The surface that this binder covers is a patch of strands and loops, mixing aromatic side chains, exposed backbone and charges of both signs. It belongs to an Fe2OG dioxygenase domain-containing protein from Gammaproteobacteria.

Target sequence: MLLPFDFENTPLTLLNNDGNITYWDNFLSEDEATNLFNELQINSDWKEETITLFGKEYKQPRLTCWYGEYGVVANGGYQVLTKAVPFTSQLMVLKNKIEKETGYKFNCVLANLYRNENDGVGYHADDEAILGKNPAIASYSLGETRRFLVKHNQHKYKNISIDLKNNSLVLMDGCLQDHWKHAIPKTKRAMSARINLTFRFLGKNDSN

The binder is a 66-residue minibinder with three helices, the second of which supplies much of the interface.

Starting sequence: DEERERIVKEAKEIFYKAKKEGINLTKDEVTFFSGILFYMVLENGDEEAERIIDELWKDYFEAKRQ

Backbone model:
């Protein structure tokens, strides 16, 4: 079911205990969202990563691609940025609007492609040292609606389920990544593709 | 299906071995295992899988604070 239409111009606070989650619906125009979804599906160099566990190799249940600003530095222990390509013009439009609406700056984005119901990501936090303390993470969604589950690390607050609709933005900020973990579960229901664009600021070259 | 059930069994065995031997899993390993096990929690109500997920993240956050 669609959220109330009053979301169209005003963000909604979904969580404000031990961090914040803020939600915007209909973030870009319909044409901008559709064009971006199609462009990313066709032109991004989607990579299927693997993980090796006790000598056995497993495929990650999603595809990825990195975009970043010119000169963004990758640390040797953080290999995600060694594969970043420059922002496209459409990604720059999105990035600029996110920065205007949230007041934060971002210099890279991880694109995740969830091809169907068999793709997902387990519980995790965006807590890499390169992100600094209390990072702002802006997650923009295109395509299929997927459930976003958020669970407190010490069970102090009720679990939260958020529907990540096409053309929606979620901002995670404050101390959220220290106290909560989040996931997109695989499902049995047939689902079409979803692309997630997770905007971050990587600035650890000048210590925080 | 059968491959998913095999991978779930392997994930549980790896957790218990790592716990017994004091092996710390990386963030990527914890994220991957929790994703596999979490499906079993949601679809089958697997209480053991749920406890393993909680323990994996507890151990990760404790190690990170050190």
């Amino acid at each position: 079911m669609l959220l109330p239409f009053d979301f169209e111009n005003t963000p909604l606070t979904l969580l404000n205990n031990d961090g914040n989650i803020t939600y915007w619906d209909n973030f870009l125009s319909e044409d901008e969202a559709t064009n971006l979804f199609n462009e990313l599906q066709i032109n991004s160099d989607w990579k299927e990563e693997t993980i090796t566990l006790f000598g056995k190799e497993y495929k990650q249940p999603r595809l990825t691609c990195w975009y970043g600003e010119y000169g963004v530095v990758a640390n040797g222990g953080y290999q995600v940025l060694t594969k970043a390509v420059p922002f496209t013009s459409q990604l720059m439009v999105l990035k600029n609007k996110i920065e205007k609406e949230t007041g934060y700056k971002f210099n890279c984005v991880l694109a995740n492609l969830y091809r169907n119901e068999n793709d997902g990501v387990g519980y995790h936090a965006d807590d890499e040292a390169i992100l600094g303390k209390n990072p702002a993470i802006a997650s923009y969604s295109l395509g299929e609606t997927r459930r976003f589950l958020v669970k407190h690390n010490q069970h102090k607050y009720k679990n939260i389920s958020i529907d990540l609709k096409n053309n929606s933005l979620v901002l995670m900020d404050g101390c959220l990544q220290d106290h909560w973990k989040h996931a997109i579960p695989k499902t049995k229901r047939a689902m079409s593709a979803r692309i997630n664009l997770t905007f971050r600021f990587l600035g650890k070259n000048d210590s925080n | 299906d059968e491959e998913r059930e095999r991978i779930v069994k392997e994930a549980k065995e790896i957790f218990y071995k790592a716990k017994k031997e004091g092996i710390n899993l990386t963030k990527d390993e914890v994220t991957f295992f929790s994703g596999i096990l979490f499906y079993m929690v949601l679809e089958n109500g697997d209480e053991e899988a749920e406890r393993i997920i909680d323990e994996l993240w507890k151990d990760y956050f404790e190690a990170k604070r050190q």

All structures and binding effects described here are computed, not measured. Each design is made from the best one so far, called the current lead, and compared with it. Mutations are always in the binder, and the starting sequence is the first lead.

The first design makes E29Q in helix 2, where the glutamate rests against the target's L53. Is E29Q predicted to be deleterious to binding?

Result: No, it is highly advantageous, and this design becomes the current lead. Q29 keeps the L53 contact and adds a hydrogen bond to the backbone of the target's T52. An amide can donate a hydrogen bond where a carboxylate cannot, which probably suits this exposed stretch of strand.

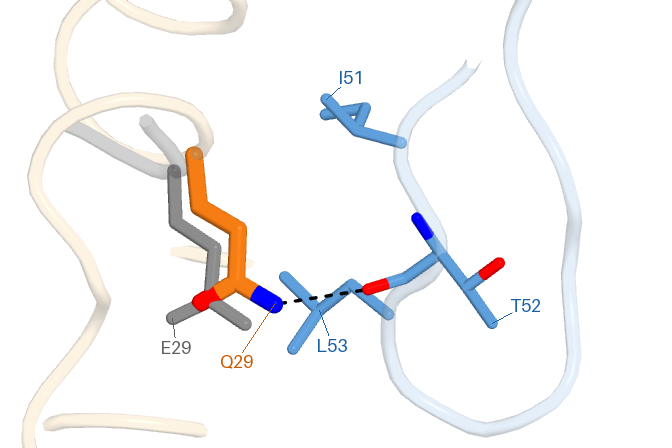
E29Q beside the target's I51, T52 and L53, with the old side chain in gray, the new one in orange and target residues in blue. In every panel, a dashed line is a polar contact in that particular model; the text counts only contacts that most of the models share.

Farther along helix 2, L42 packs against the target's L149 and P185. What, is the predicted effect of L42P on binding?

Result: Negative, and strongly so. P42 has no stable contact with the target, the binder shifts, and hydrogen bonds from its Q29 and E10 are lost, although some new contacts form elsewhere. Proline lacks the backbone NH that a helix relies on, so it likely distorts helix 2 as well as removing a hydrophobic contact.

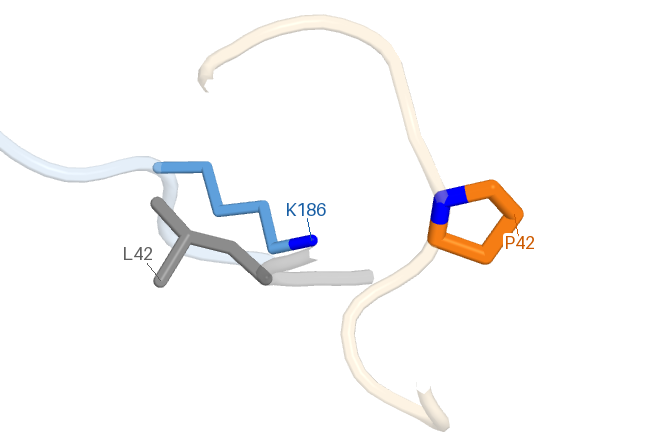
L42P near the target's K186, with the old binder laid onto the variant.

In helix 1, K17 lies against the target's F54. Is K17E a predicted upgrade over the current lead?

Result: No, it is a downgrade, and K17 stays. E17 still touches F54, so the contacts alone do not explain the loss. One possibility is that the shorter glutamate brings its charge too near the aromatic ring, whereas lysine offers a longer hydrocarbon stem.

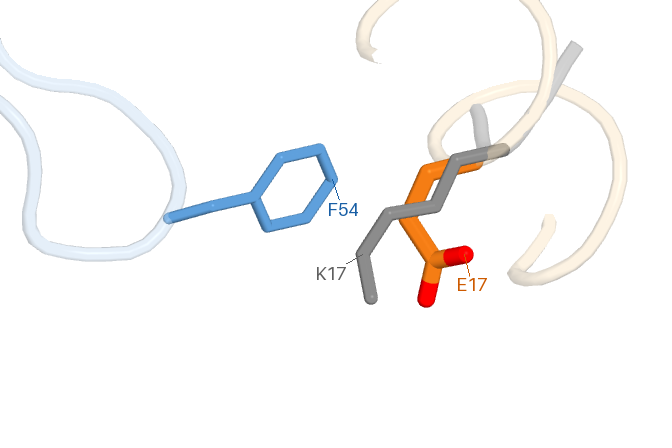
K17E beside the target's F54.

Also in helix 1, I7 only grazes the target's Y58. Does I7E do anything to modelled binding?

Result: Yes, it strengthens it, and I7E joins E29Q in the current lead. E7 forms a salt bridge with the target's K186. The gain plausibly comes from exchanging a marginal hydrophobic contact for a charge pair.

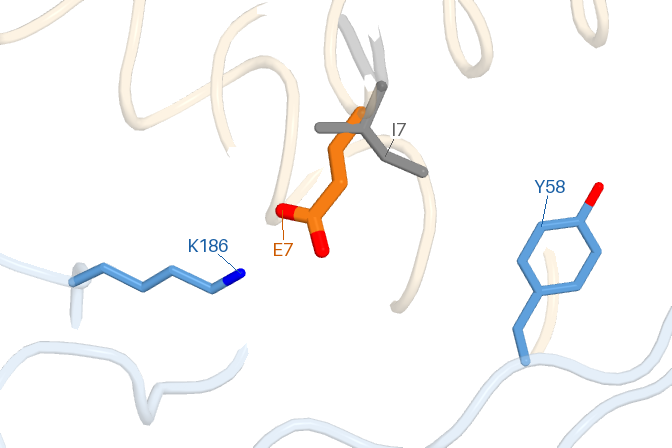
I7E with the target's Y58 and K186.

The ring of F32, in helix 2, sits among the target's I51, Y58, Q60 and P61. Is F32V expected to be deleterious to binding?

Result: Yes, severely, so F32 is kept. Of those partners, V32 reaches only I51. Valine is hydrophobic too, but it appears too short to fill this space, and its branched shape is also less comfortable in a helix.

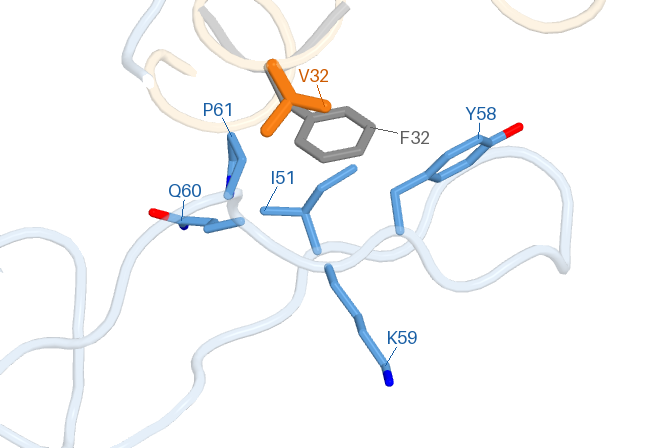
F32V among the target's I51, Y58, Q60 and P61.

Near the start of helix 2, K27 makes salt bridges with the target's D127 and E128 and a hydrogen bond to the backbone of A125. How does K27L affect predicted binding?

Result: Negatively, by a wide margin, and the lead is unchanged. L27 merely brushes D127, and the binder's W57 loses its hydrogen bond to the backbone of the target's Y123. This acidic loop seems to need a positively charged hydrogen bond donor, a role leucine cannot fill.

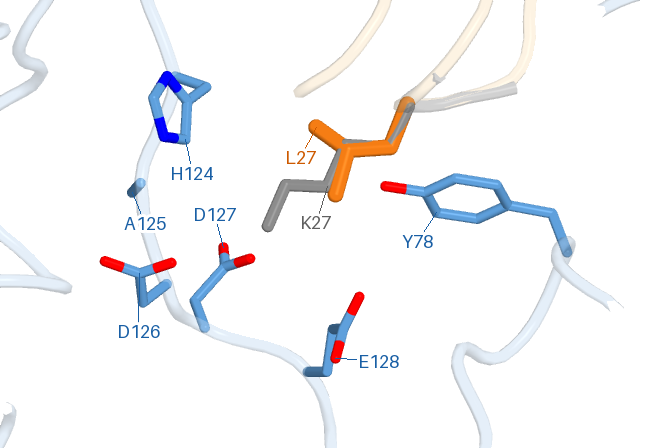
K27L beside the target's A125, D127 and E128.

The next design combines I23T and E43D. I23, in the loop after helix 1, contacts the target's F54, while E43 in helix 2 lies against the target's K188. Is the pair an upgrade for computed binding?

Result: No, it is a downgrade, and neither mutation is kept. T23 still meets F54, while D43 hardly reaches K188. A more polar neighbor for the ring or a shorter acid could each be responsible, and this design cannot separate them.

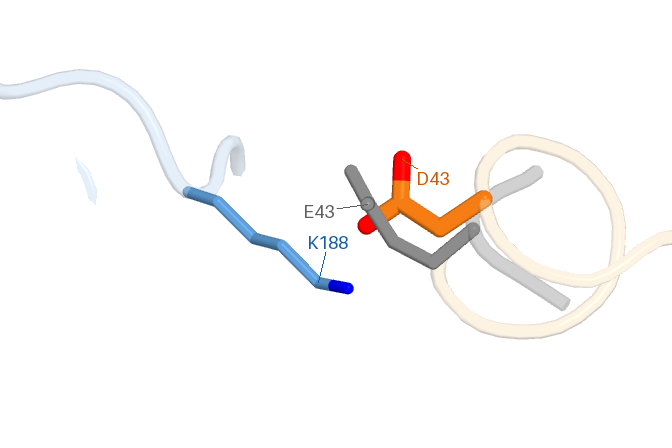
E43D beside the target's K188.

T31, in helix 2, sits against the target's G122 and H124. Does T31I change predicted binding at all?

Result: Not really, it is neutral, and the lead keeps T31. Isoleucine covers the same residues, suggesting that the threonine hydroxyl is dispensable. The binder's W57 again loses its hydrogen bond, here at no net cost, which hints that K27L suffers mainly from losing the lysine's own contacts.

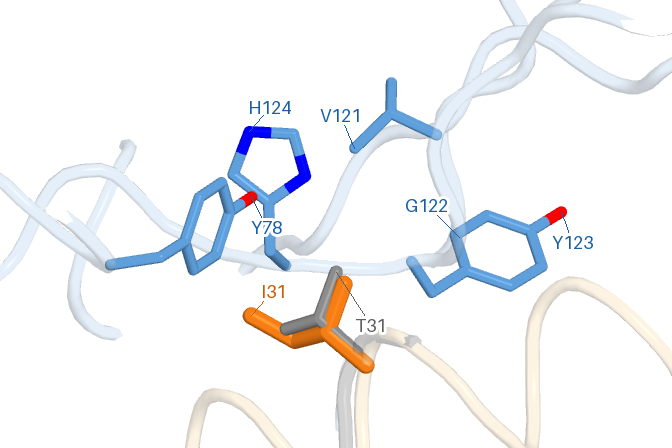
T31I with the target's G122, Y123 and H124.

F38, midway along helix 2, occupies a hydrophobic patch formed by the target's Y123, L149, A183 and P185. Is F38L deleterious to modelled binding?

Result: No, it is advantageous, and F38L is carried forward. L38 contacts Y123, L149 and P185 but no longer A183. No new contact accounts for the gain, though leucine may simply fit the patch more easily than a rigid ring does.

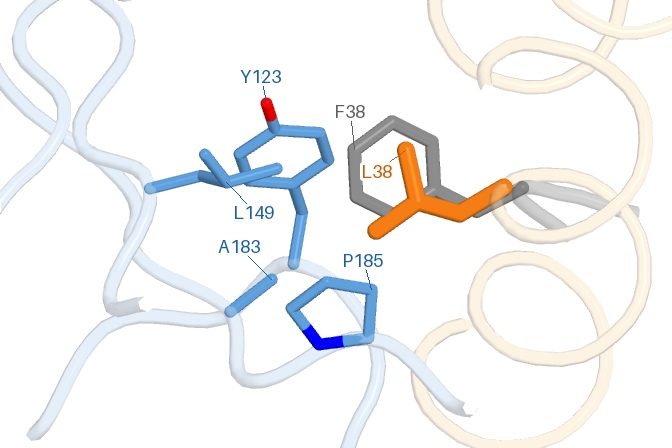
F38L against the target's Y123, L149, A183 and P185.

E43L returns to the helix 2 glutamate that leans on the target's K188. What is its predicted effect on binding?

Result: Neutral, so E43 remains. Leucine makes only glancing contact with K188 and cannot pair with its charge, which suggests that this interaction contributes little.

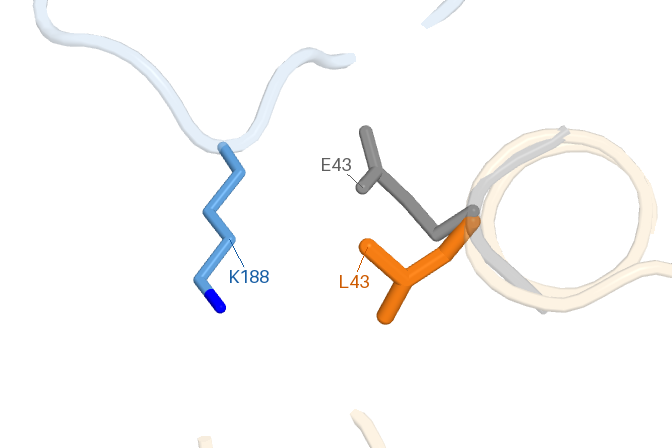
E43L beside the target's K188.

K17I puts a branched hydrophobic residue in place of the helix 1 lysine that touches the target's F54. Is it an upgrade in predicted binding?

Result: No, it is a sideways move and is not adopted. I17 maintains the F54 contact. Read alongside K17E, this suggests that the position needs no positive charge, and that a nonpolar surface suits the ring better than an acid does.

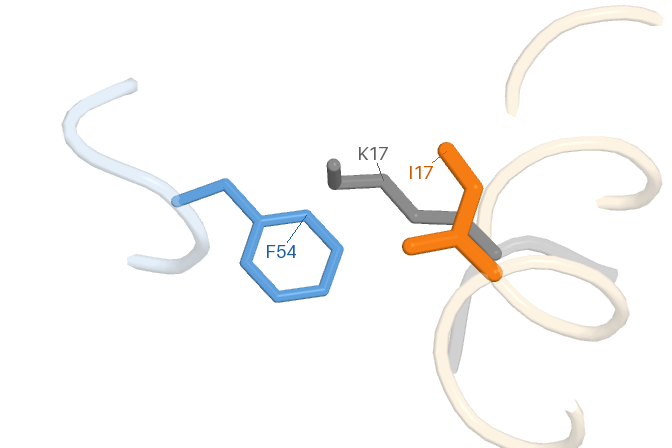
K17I beside the target's F54.

Early in helix 1, R4 forms hydrogen bonds with the target's N118, which it also rests on, and with the backbone of E117 and T187. Does R4H do anything to computed binding?

Result: Not really, and the lead stands. H4 loses those bonds and barely reaches N118, so the contacts would have suggested a penalty. Perhaps such bonds near the end of a chain are worth little because water can replace them.

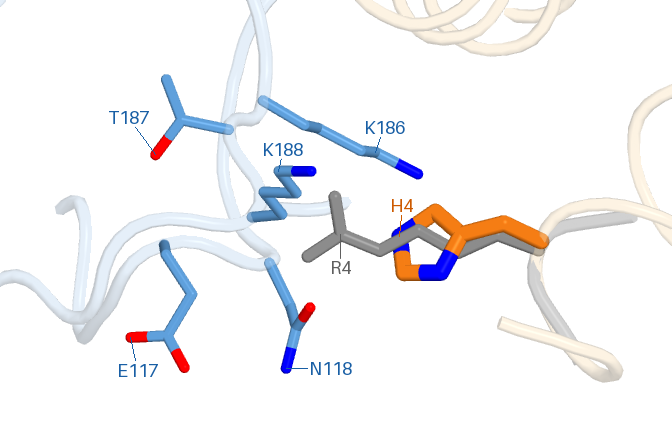
R4H near the target's E117, N118 and T187.

In the current lead, Q29 of helix 2 touches the target's I51 and L53 while bonding to the T52 backbone. Is Q29F predicted to be deleterious to binding?

Result: Yes, highly deleterious, and Q29 stays. The variant cannot be placed on the target with confidence, so its contacts are unknown. Phenylalanine, like the original glutamate, has no side-chain donor for T52, and its bulk may also crowd the strand.

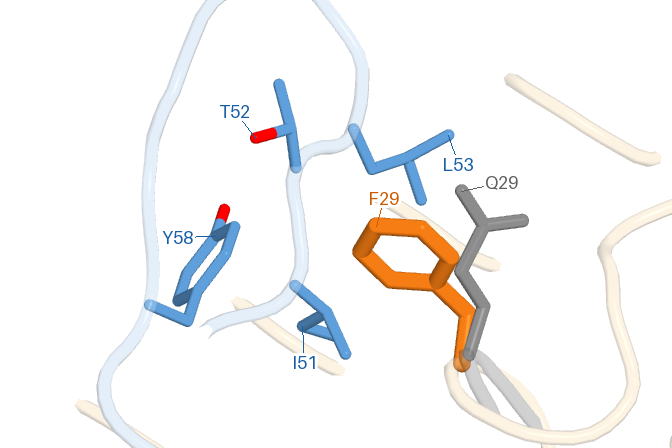
Q29F overlaid on the lead's pose, beside the target's I51, T52, L53 and Y58.

In helix 3, D54 forms a salt bridge with the target's K151. What effect is D54E expected to have on binding?

Result: Neutral, and D54 is retained. E54 preserves the salt bridge and adds a hydrogen bond to the target's H155, with no evident benefit. An acid of either length seems to serve.

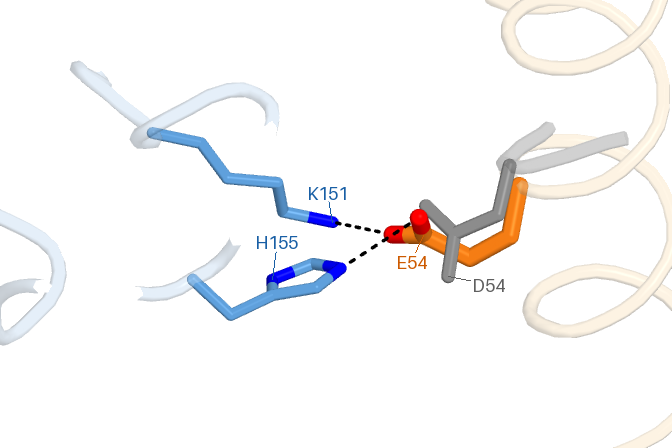
D54E with the target's K151 and H155.

E43Q swaps the helix 2 acid next to the target's K188 for an amide of similar size. Is it a predicted upgrade over the current lead?

Result: No, it is a sideways move, leaving the lead as it is. Q43 only skims K188. Since both leucine and glutamine loosen this contact harmlessly, I23T becomes the likelier cause of the earlier paired loss, although neither it nor E43D is tested alone.

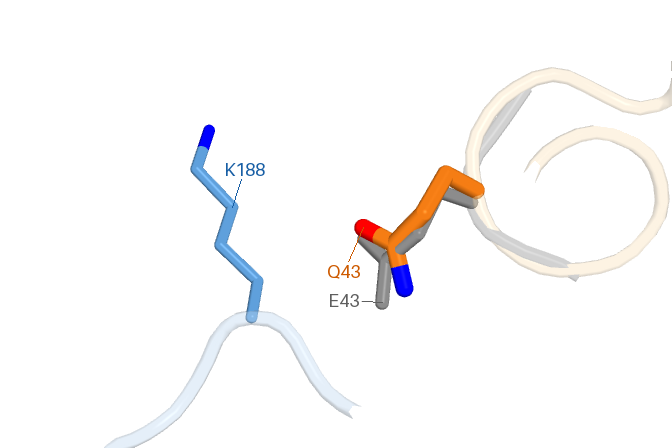
E43Q beside the target's K188.

Another design pairs G35F with F61E. G35 in helix 2 scarcely meets the target's G122, and F61 in helix 3 lightly touches the target's D127 and N153. Do these mutations do anything to predicted binding?

Result: Yes, they strengthen it, and both enter the current lead. F35 nestles against the target's P61, the loop from D119 to G122, P185 and K186. E61 sits near the like charge of D127, which looks unfavorable. Filling the space beside the glycine is therefore a plausible explanation, but neither mutation can be credited without testing it separately.

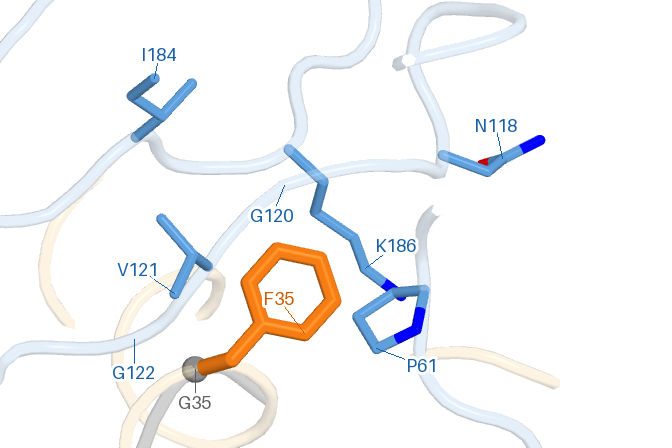
G35F among the target's P61, G120, V121, G122 and K186.

I36, in helix 2, has only a faint contact with the target's K186. Is I36F deleterious to computed binding?

Result: No, it is neutral, and I36 stays. F36 is just as loosely engaged with K186, although a few contacts appear elsewhere. The larger ring probably has little target surface within reach.

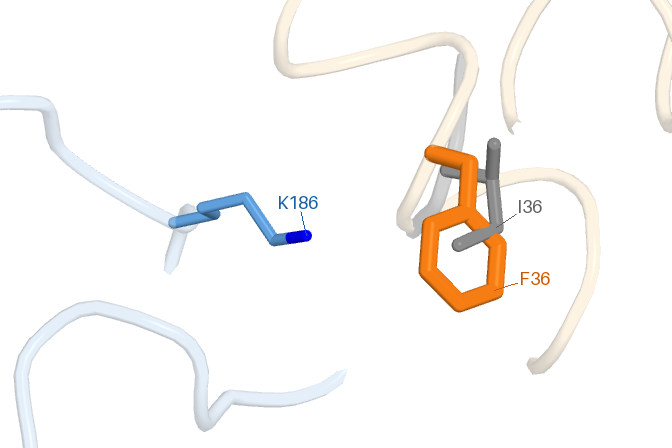
I36F near the target's K186.

The best design overall carries I7E, E29Q, G35F, F38L and F61E. It is predicted to bind far better than the start, and its interface is modelled with confidence.

Final sequence: DEEREREVKEAKEIFYKAKKEGINLTKDQVTFFSFILLYMVLENGDEEAERIIDELWKDYEEAKRQ

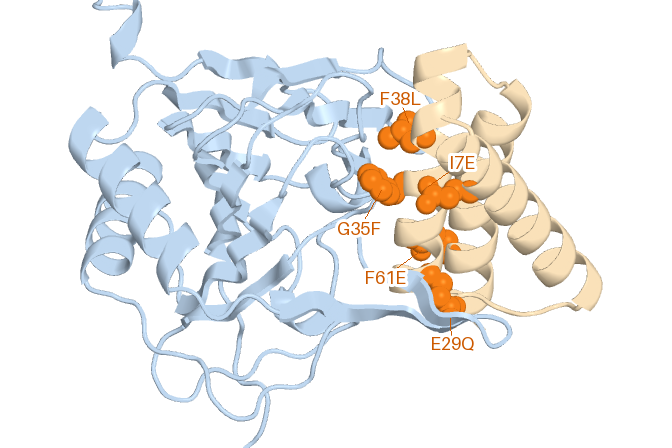
The whole final complex, with the target in pale blue, the binder in pale orange and side chains that differ from the start as orange spheres.

Against this target, the predictions favor an interface built on helix 2, with well-matched polar residues at its start. Binder position 27 calls for a lysine to meet the target's D127 and E128, and position 29 for a glutamine to bond with the T52 backbone. Hydrophobic packing follows: a large ring at 32 against the target's I51, Y58 and P61, and leucines at 38 and 42 over the patch around Y123, L149 and P185. Phenylalanine at 35 fits against the target's glycine-rich loop, though its benefit is seen only together with F61E.

Around this core, the predictions favor glutamate at binder position 7, facing the target's K186, and accept either acid at 54, facing K151. Side chains with nonpolar surface appear to suit the target's F54, at position 17 and less certainly at 23. Positions 4, 31 and 36 tolerate the mutations tried, and 43 accepts leucine or glutamine. The changes to avoid are proline at 42, a small side chain at 32, loss of the charge at 27, an acid or a bulky ring at 29, and an acid at 17.